Scientist: A tyrosine sits one residue from the end of our target, a BrnT family toxin from Rhizobiaceae. What does a 70-residue minibinder need to hold the site around it?

The target is: MREEQSYFSSFEWDELKREANLAKHGIDFPRAASALNGPRLDKPSERNGEIRTLAICPLTDRLIAVVYTMRGDICRIISARAARKNEQRPYRQVYL

The starting binder is: QLGYSLKTIKYKDSEGKTYRGLSVYDADGKPLAFIPLNNVSNPEEKLKEIIDRIEKNYEKLKELFKEMDQ

Predicted structure:
């Protein structure tokens, strides 16, 4: 049984959320989208009727946390922020 | 005994260039990691390194993931 979409060819987001996320966290969703197609660690979760994935991935010289969900083949970005210390640890176990 | 599986994939970027990458899935087939290989000088060595780290640390990764949900 496989969920094999690991490289995302198509992204979407709510434009108001993009603007708010950029103002709050300094991370624009188009840049988070590019980071998702680099090295990343995925943690699937979830419970609110929709499956969400927390991705830990590098952007420039830091790690970010991107929450996304899949809508068919489209990666919908929900939020992007600097990764917290407890989110960076699993990434370091695999990549660093 | 492995609690994960590996798949080499081919993908195209927005400009149509084809690349290879490694997808890692947990025992339930859910995504765990993705490693693009297009900018790696020795992809086989990089694969071995990542696989060894996953193998060595898989139980620790599961613990860390549970802590993130707290």
């Amino acid at each position: 049984m496989r969920e094999e979409q690991s490289y995302f060819s198509s992204f979407e987001w709510d434009e108001l959320k993009r603007e708010a996320n950029l103002a709050k966290h300094g991370i624009d969703f188009p840049r988070a989208a590019s980071a998702l197609n680099g090295p990343r660690l995925d943690k699937p979760s979830e419970r609110n009727g929709e499956i969400r994935t927390l991705a830990i991935c590098p952007l420039t010289d830091r790690l970010i946390a991107v929450v996304y969900t899949m809508r068919g083949d489209i990666c919908r970005i929900i939020s992007a922020r600097a990764a917290r210390k407890n989110e960076q640890r699993p990434y370091r176990q695999v990549y660093l | 005994q492995l609690g994960y599986s590996l798949k080499t994939i081919k993908y195209k970027d927005s400009e149509g260039k084809t690349y290879r990458g490694l997808s890692v899935y947990d025992a339930d087939g859910k995504p765990l990691a993705f490693i693009p290989l297009n900018n790696v000088s020795n992809p086989e060595e990089k694969l071995k390194e990542i696989i060894d780290r996953i193998e060595k640390n898989y139980e620790k990764l599961k613990e860390l993931f549970k802590e993130m949900d707290q």

Colleague: That residue, Tyr95, touches both the binder's helix and its third strand, which pairs with a target strand. All the structures and binding outcomes here are computed estimates, not measurements. Each mutant is compared with its parent, the best design so far.

Scientist: What happens with glycine in place of the binder's Asp69?

Colleague: Predicted binding is about unchanged. The helix end loses its salt bridge to target Lys43, but backbone hydrogen bonds form to target Lys43 and Glu87, perhaps compensating. Aspartate stays, since only improvements carry forward.

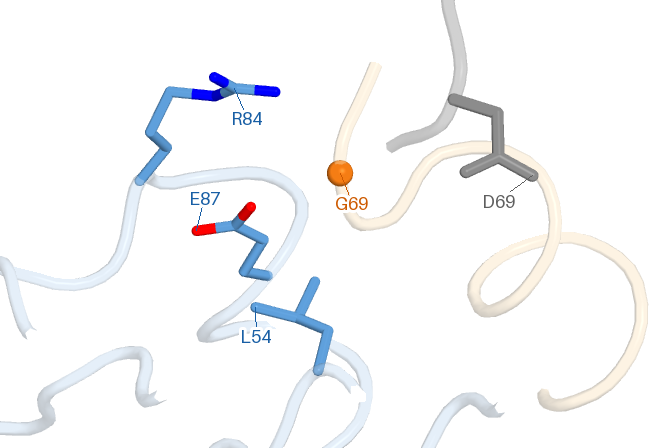
Glycine in place of Asp69 near target Leu54, Arg84 and Glu87, with the old residue gray, the new orange and the target blue. Throughout, dashed lines are the polar contacts of just the one model drawn; the text counts only contacts that most of the models share.

Scientist: And methionine in place of Lys12?

Colleague: Computed binding holds steady. Either side chain on this first strand only grazes target Tyr7, so the charge probably matters little.

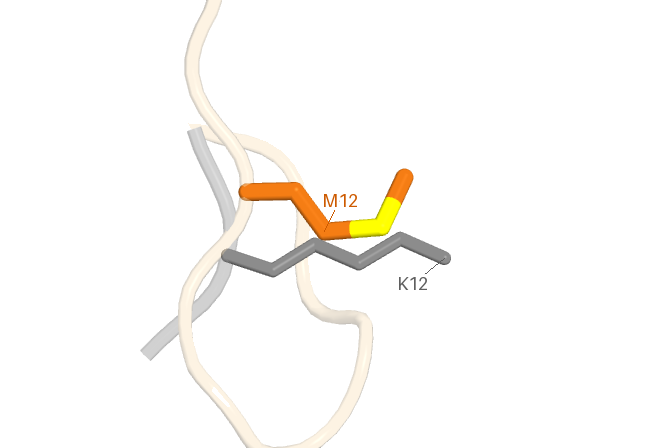
Methionine in place of Lys12, with no target residue close enough to draw.

Scientist: What about glutamine in place of Pro31?

Colleague: Predicted binding stays much the same. The loop proline rests against target Asp42, while glutamine hydrogen-bonds to both Asp42 and Ser6. Binder Phe34 loses contact with target Tyr7 and Asn37, which may offset the new bonds.

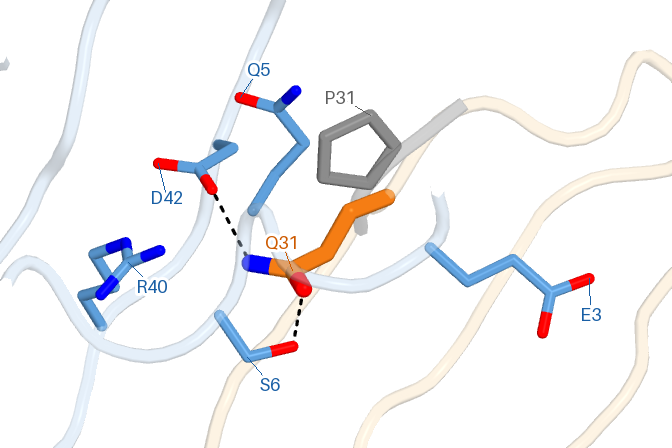
Glutamine in place of Pro31, near target Ser6, Arg40 and Asp42.

Scientist: How does proline in place of Leu64 fare?

Colleague: It is expected to bind about as well as the parent. Leucine's packing against target Arg89 and Pro90 disappears, while nearby binder backbone gains hydrogen bonds to target Lys43. Proline usually disrupts helices, but may be tolerable this near the end.

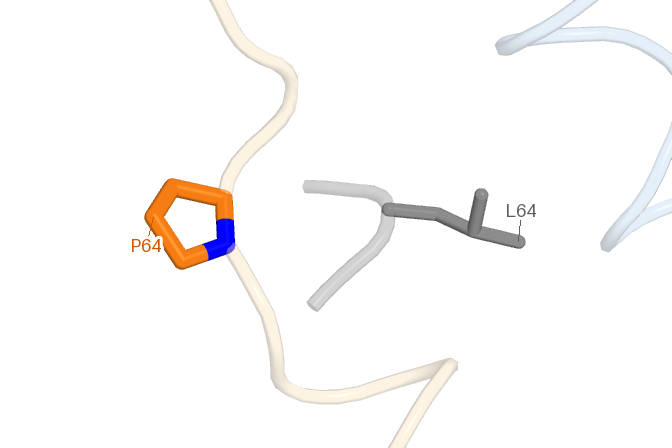
Proline in place of Leu64, with no target residue within drawing range.

Scientist: Next door, aspartate in place of Phe65?

Colleague: Computed binding goes down sharply. The parent's ring lies against target Leu41, Lys43 and Pro90, and the mutant cannot be placed reliably. A short, charged side chain probably suits that largely nonpolar patch poorly.

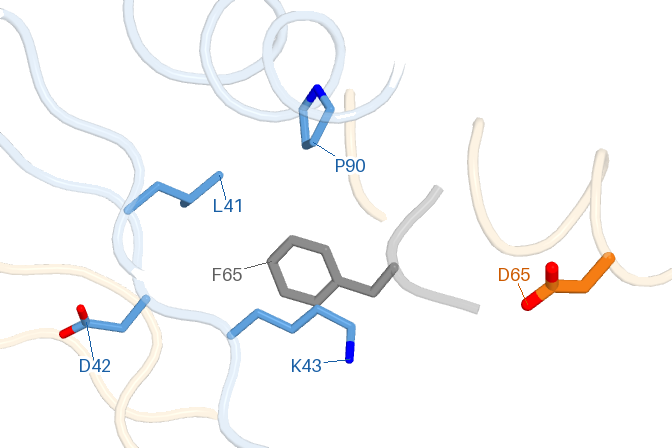
Aspartate in place of Phe65, overlaid on the parent's pose beside target Leu41, Lys43 and Pro90.

Scientist: What does glutamate in place of Ser14 do?

Colleague: It leaves predicted binding essentially unchanged. Neither residue makes lasting contact with the target from this loop, so the added charge has no evident partner.

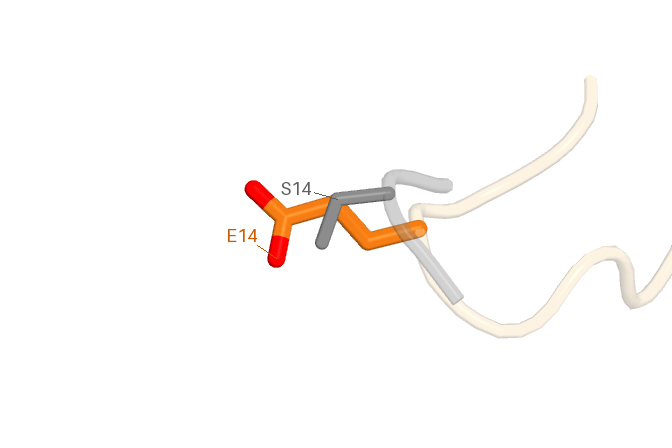
Glutamate in place of Ser14, with no target residue near enough to show.

Scientist: And valine in place of Ile35?

Colleague: Predicted binding is improved, and this mutant becomes the parent. Both residues sit against target Tyr95 from the third strand, and both have the branched shape that suits strands. Valine is one carbon smaller, but the contacts don't explain the gain.

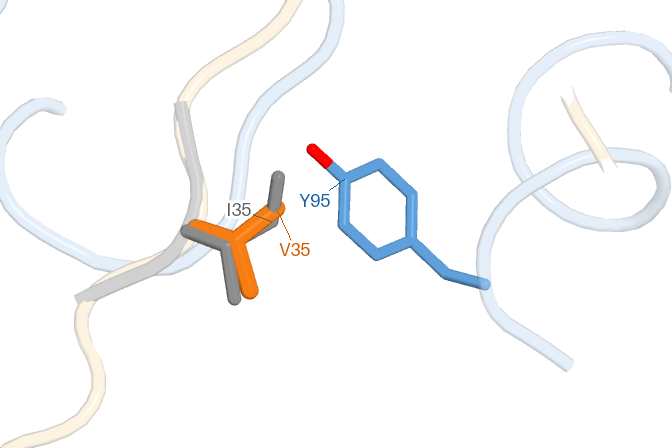
Valine in place of Ile35, beside target Tyr95.

Scientist: What about glutamate in place of Arg53?

Colleague: That is expected to be a far weaker binder. From the helix, arginine hydrogen-bonds to the backbone of target Arg92 and Leu96 and lies against Val94 and Leu96. The mutant has no dependable modelled arrangement. Glutamate cannot donate those bonds, and its negative charge may be unwelcome near the target's C-terminus.

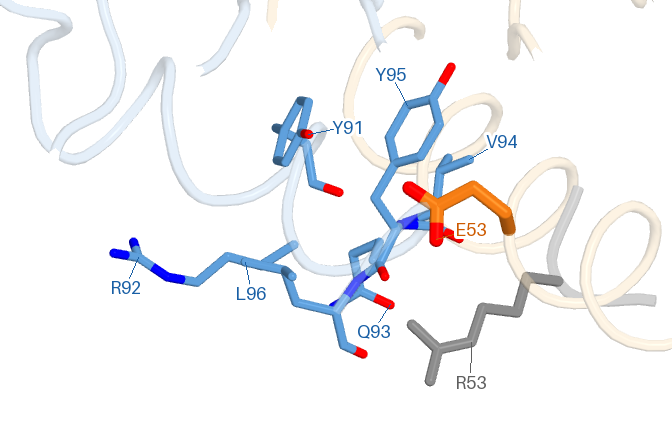
Glutamate in place of Arg53, overlaid on the parent's pose near target Arg92, Val94 and Leu96.

Scientist: How about asparagine in place of Phe65?

Colleague: Computed binding goes down. Asparagine still touches target Lys43 and makes a backbone hydrogen bond to it, but loses Leu41 and Pro90. Binder Leu64 also parts from target Arg89. Since a neutral replacement suffers too, the large nonpolar ring itself seems to matter.

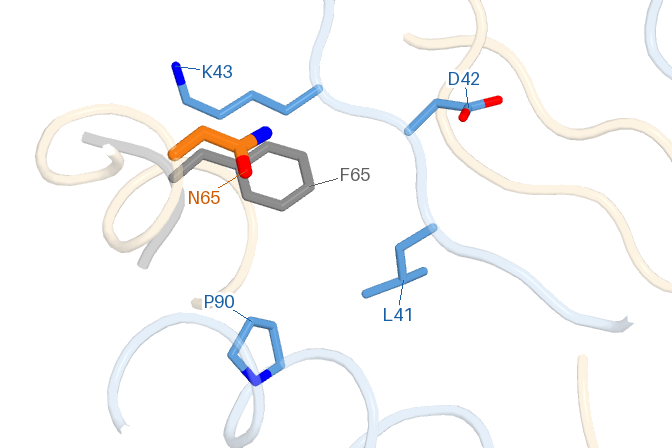
Asparagine in place of Phe65, near target Leu41, Lys43 and Pro90.

Scientist: And aspartate in place of Pro36?

Colleague: There is little change in predicted binding, so proline stays. On the third strand it touches target Gly38 and Pro39, while aspartate reaches only Gly38. That Pro39 contact appears dispensable.

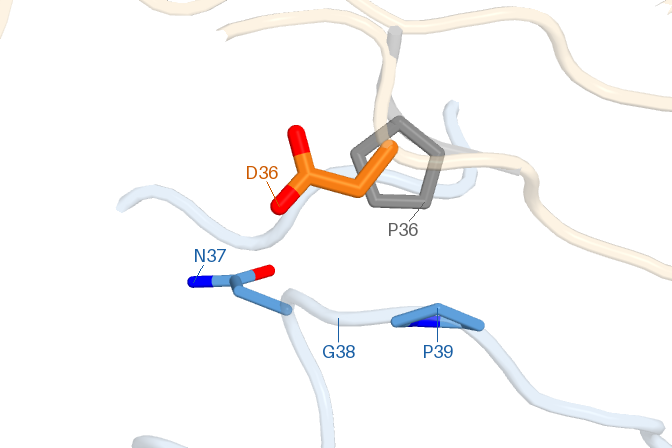
Aspartate in place of Pro36, beside target Asn37, Gly38 and Pro39.

Scientist: What comes of alanine in place of Tyr11?

Colleague: Predicted binding is reduced. Alanine still touches target Tyr7 from the first strand, and binder Tyr19 gains contacts with target Tyr7 and Asn37. Presumably these cannot replace the broad surface of the lost ring.

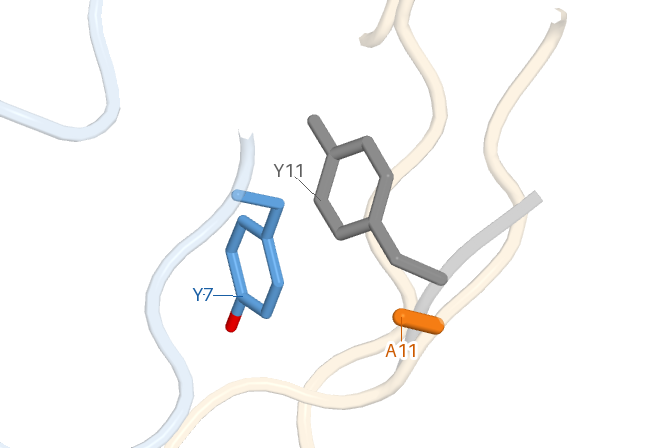
Alanine in place of Tyr11, beside target Tyr7.

Scientist: Threonine in place of Leu32?

Colleague: Computed binding goes down a long way. Leucine pairs its third-strand backbone with that of target Asp42, and the mutant's position on the target is uncertain. Threonine could in principle make the same bond, so the contacts leave this loss unexplained.

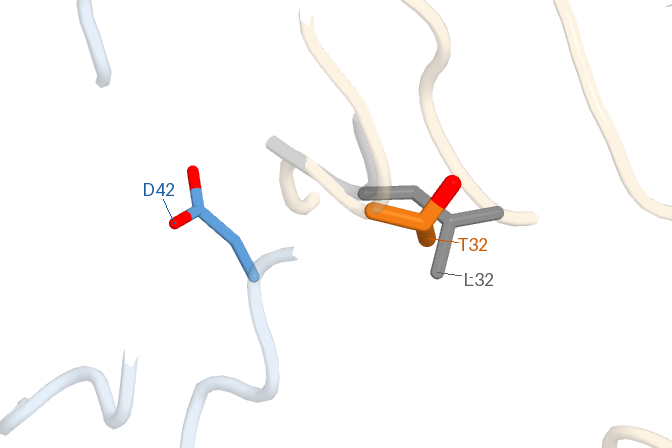
Threonine in place of Leu32, beside target Asp42.

Scientist: What does glutamine in place of Asn57 give?

Colleague: A much weaker binder, by prediction. Asparagine on the helix touches target Gln93, and no trustworthy placement emerges for the mutant. The amide is the same, so the extra length may fit badly, though that is only a guess.

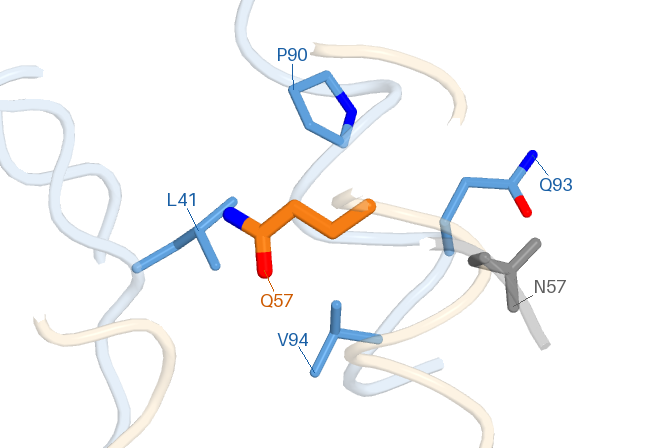
Glutamine in place of Asn57, overlaid on the parent's pose near target Pro90, Gln93 and Val94.

Scientist: And leucine in place of Ile54?

Colleague: Predicted binding is effectively unchanged. Both meet target Val94 from the helix, suggesting that either nonpolar shape serves. The parent keeps isoleucine.

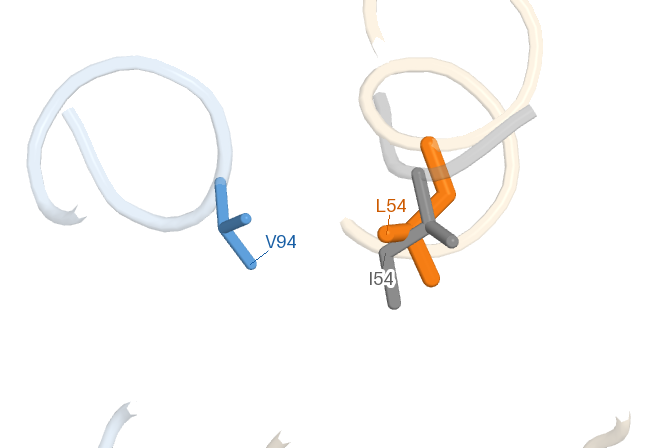
Leucine in place of Ile54, beside target Val94.

Scientist: How does lysine in place of Tyr11 do?

Colleague: It is expected to be a weaker binder. Lysine leaves target Tyr7 and only brushes Glu4. Binder Tyr19 picks up Tyr7, but binder Tyr25 loses its hydrogen bond to target Ser6. Together with alanine, this suggests a preference for a ring here.

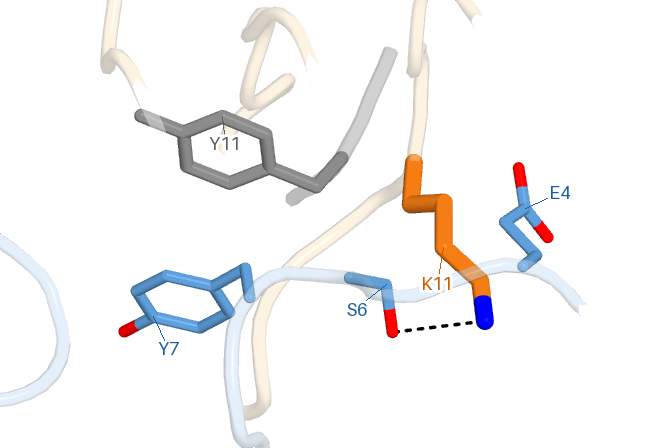
Lysine in place of Tyr11, near target Glu4, Ser6 and Tyr7.

Scientist: What about tryptophan in place of Arg53?

Colleague: Computed binding goes down. Tryptophan touches target Gln93 and Val94 and hydrogen-bonds to the Gln93 backbone, but arginine's bonds to Arg92 and Leu96 are gone. A new salt bridge from binder Glu67 to target Arg89 apparently doesn't make up for that. Retaining a hydrogen-bond donor may explain why tryptophan costs less than glutamate.

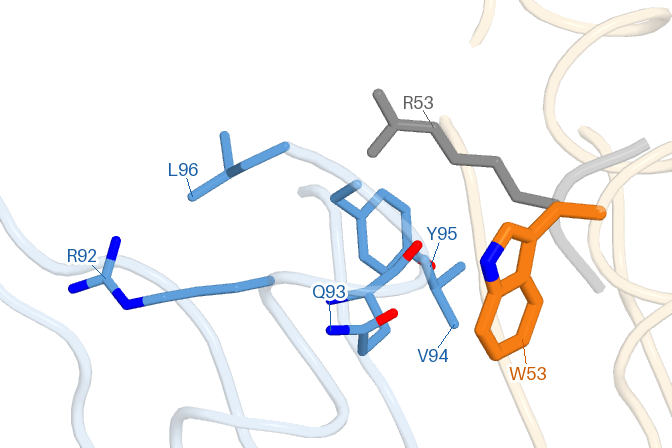
Tryptophan in place of Arg53, near target Arg92, Gln93, Val94 and Leu96.

Scientist: And valine in place of Phe34?

Colleague: Predicted binding is greatly reduced. This third-strand phenylalanine contacts target Ser6, Tyr7, Asn37 and Arg40, while its backbone hydrogen-bonds to Arg40 and Tyr95. The mutant cannot be positioned with any certainty. Valine is probably too small to span that surface.

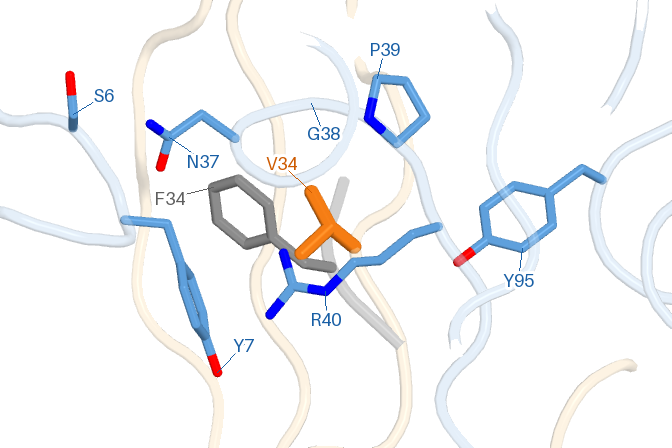
Valine in place of Phe34, overlaid on the parent's pose near target Ser6, Tyr7, Arg40 and Tyr95.

Scientist: What happens with isoleucine in place of Pro36?

Colleague: Computed binding goes up sharply, making this the new parent. The binder shifts on the target. Where proline touches target Gly38 and Pro39, isoleucine lies against Ser6 and Arg40, pairs backbones with Arg40 and makes a backbone hydrogen bond to Tyr95. It thus takes over much of binder Phe34's role, and Phe34 moves along to pair with target Asp42.

Binder Tyr11 gains target Gln5 and Ser6, and binder Tyr19 gains target Tyr7. Binder Ser23 and Tyr25 lose their bonds to target Ser6, and binder Lys30 leaves target Pro44. Proline lacks the backbone NH used in strand pairing, but aspartate supplies one without benefit, so isoleucine's nonpolar, strand-favoring side chain probably matters too.

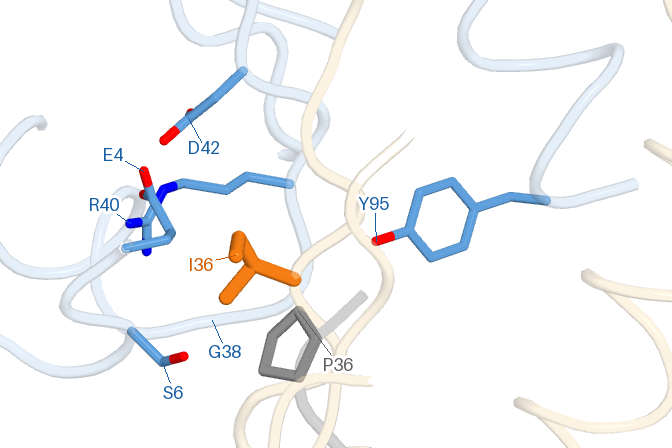
Isoleucine in place of Pro36, with the old binder overlaid on the new pose near target Ser6, Arg40 and Tyr95.

Scientist: Which design comes out best overall?

Colleague: The one with valine in place of Ile35 and isoleucine in place of Pro36. It is expected to be a far stronger binder than the start, and its interface is modelled with confidence.

Its sequence is: QLGYSLKTIKYKDSEGKTYRGLSVYDADGKPLAFVILNNVSNPEEKLKEIIDRIEKNYEKLKELFKEMDQ

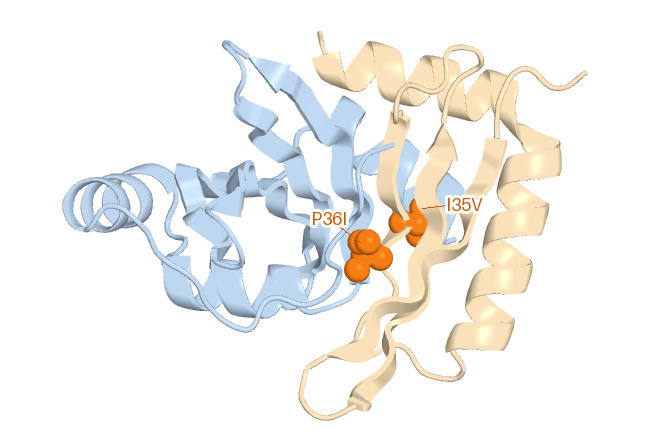
The whole final complex, with the target pale blue, the binder pale orange and the side chains of binder Val35 and Ile36 as orange spheres.

Scientist: So what does this target want from a binder?

Colleague: The predictions favor a strand that pairs with the backbone of target Arg40 and Asp42, carrying an aromatic Phe34 and branched, nonpolar Val35 and Ile36, with the valine against target Tyr95. Around it they favor a ring at binder position 11 for target Tyr7, another at 65 for target Leu41 and Pro90, and arginine at 53 to donate hydrogen bonds to the backbone at the target's end.

They disfavor small or polar replacements for those rings, glutamate or tryptophan at 53, threonine at 32 and glutamine at 57, although all those comparisons precede the shift in pose. New polar side chains at binder loop positions 14 and 31 bring no predicted gain.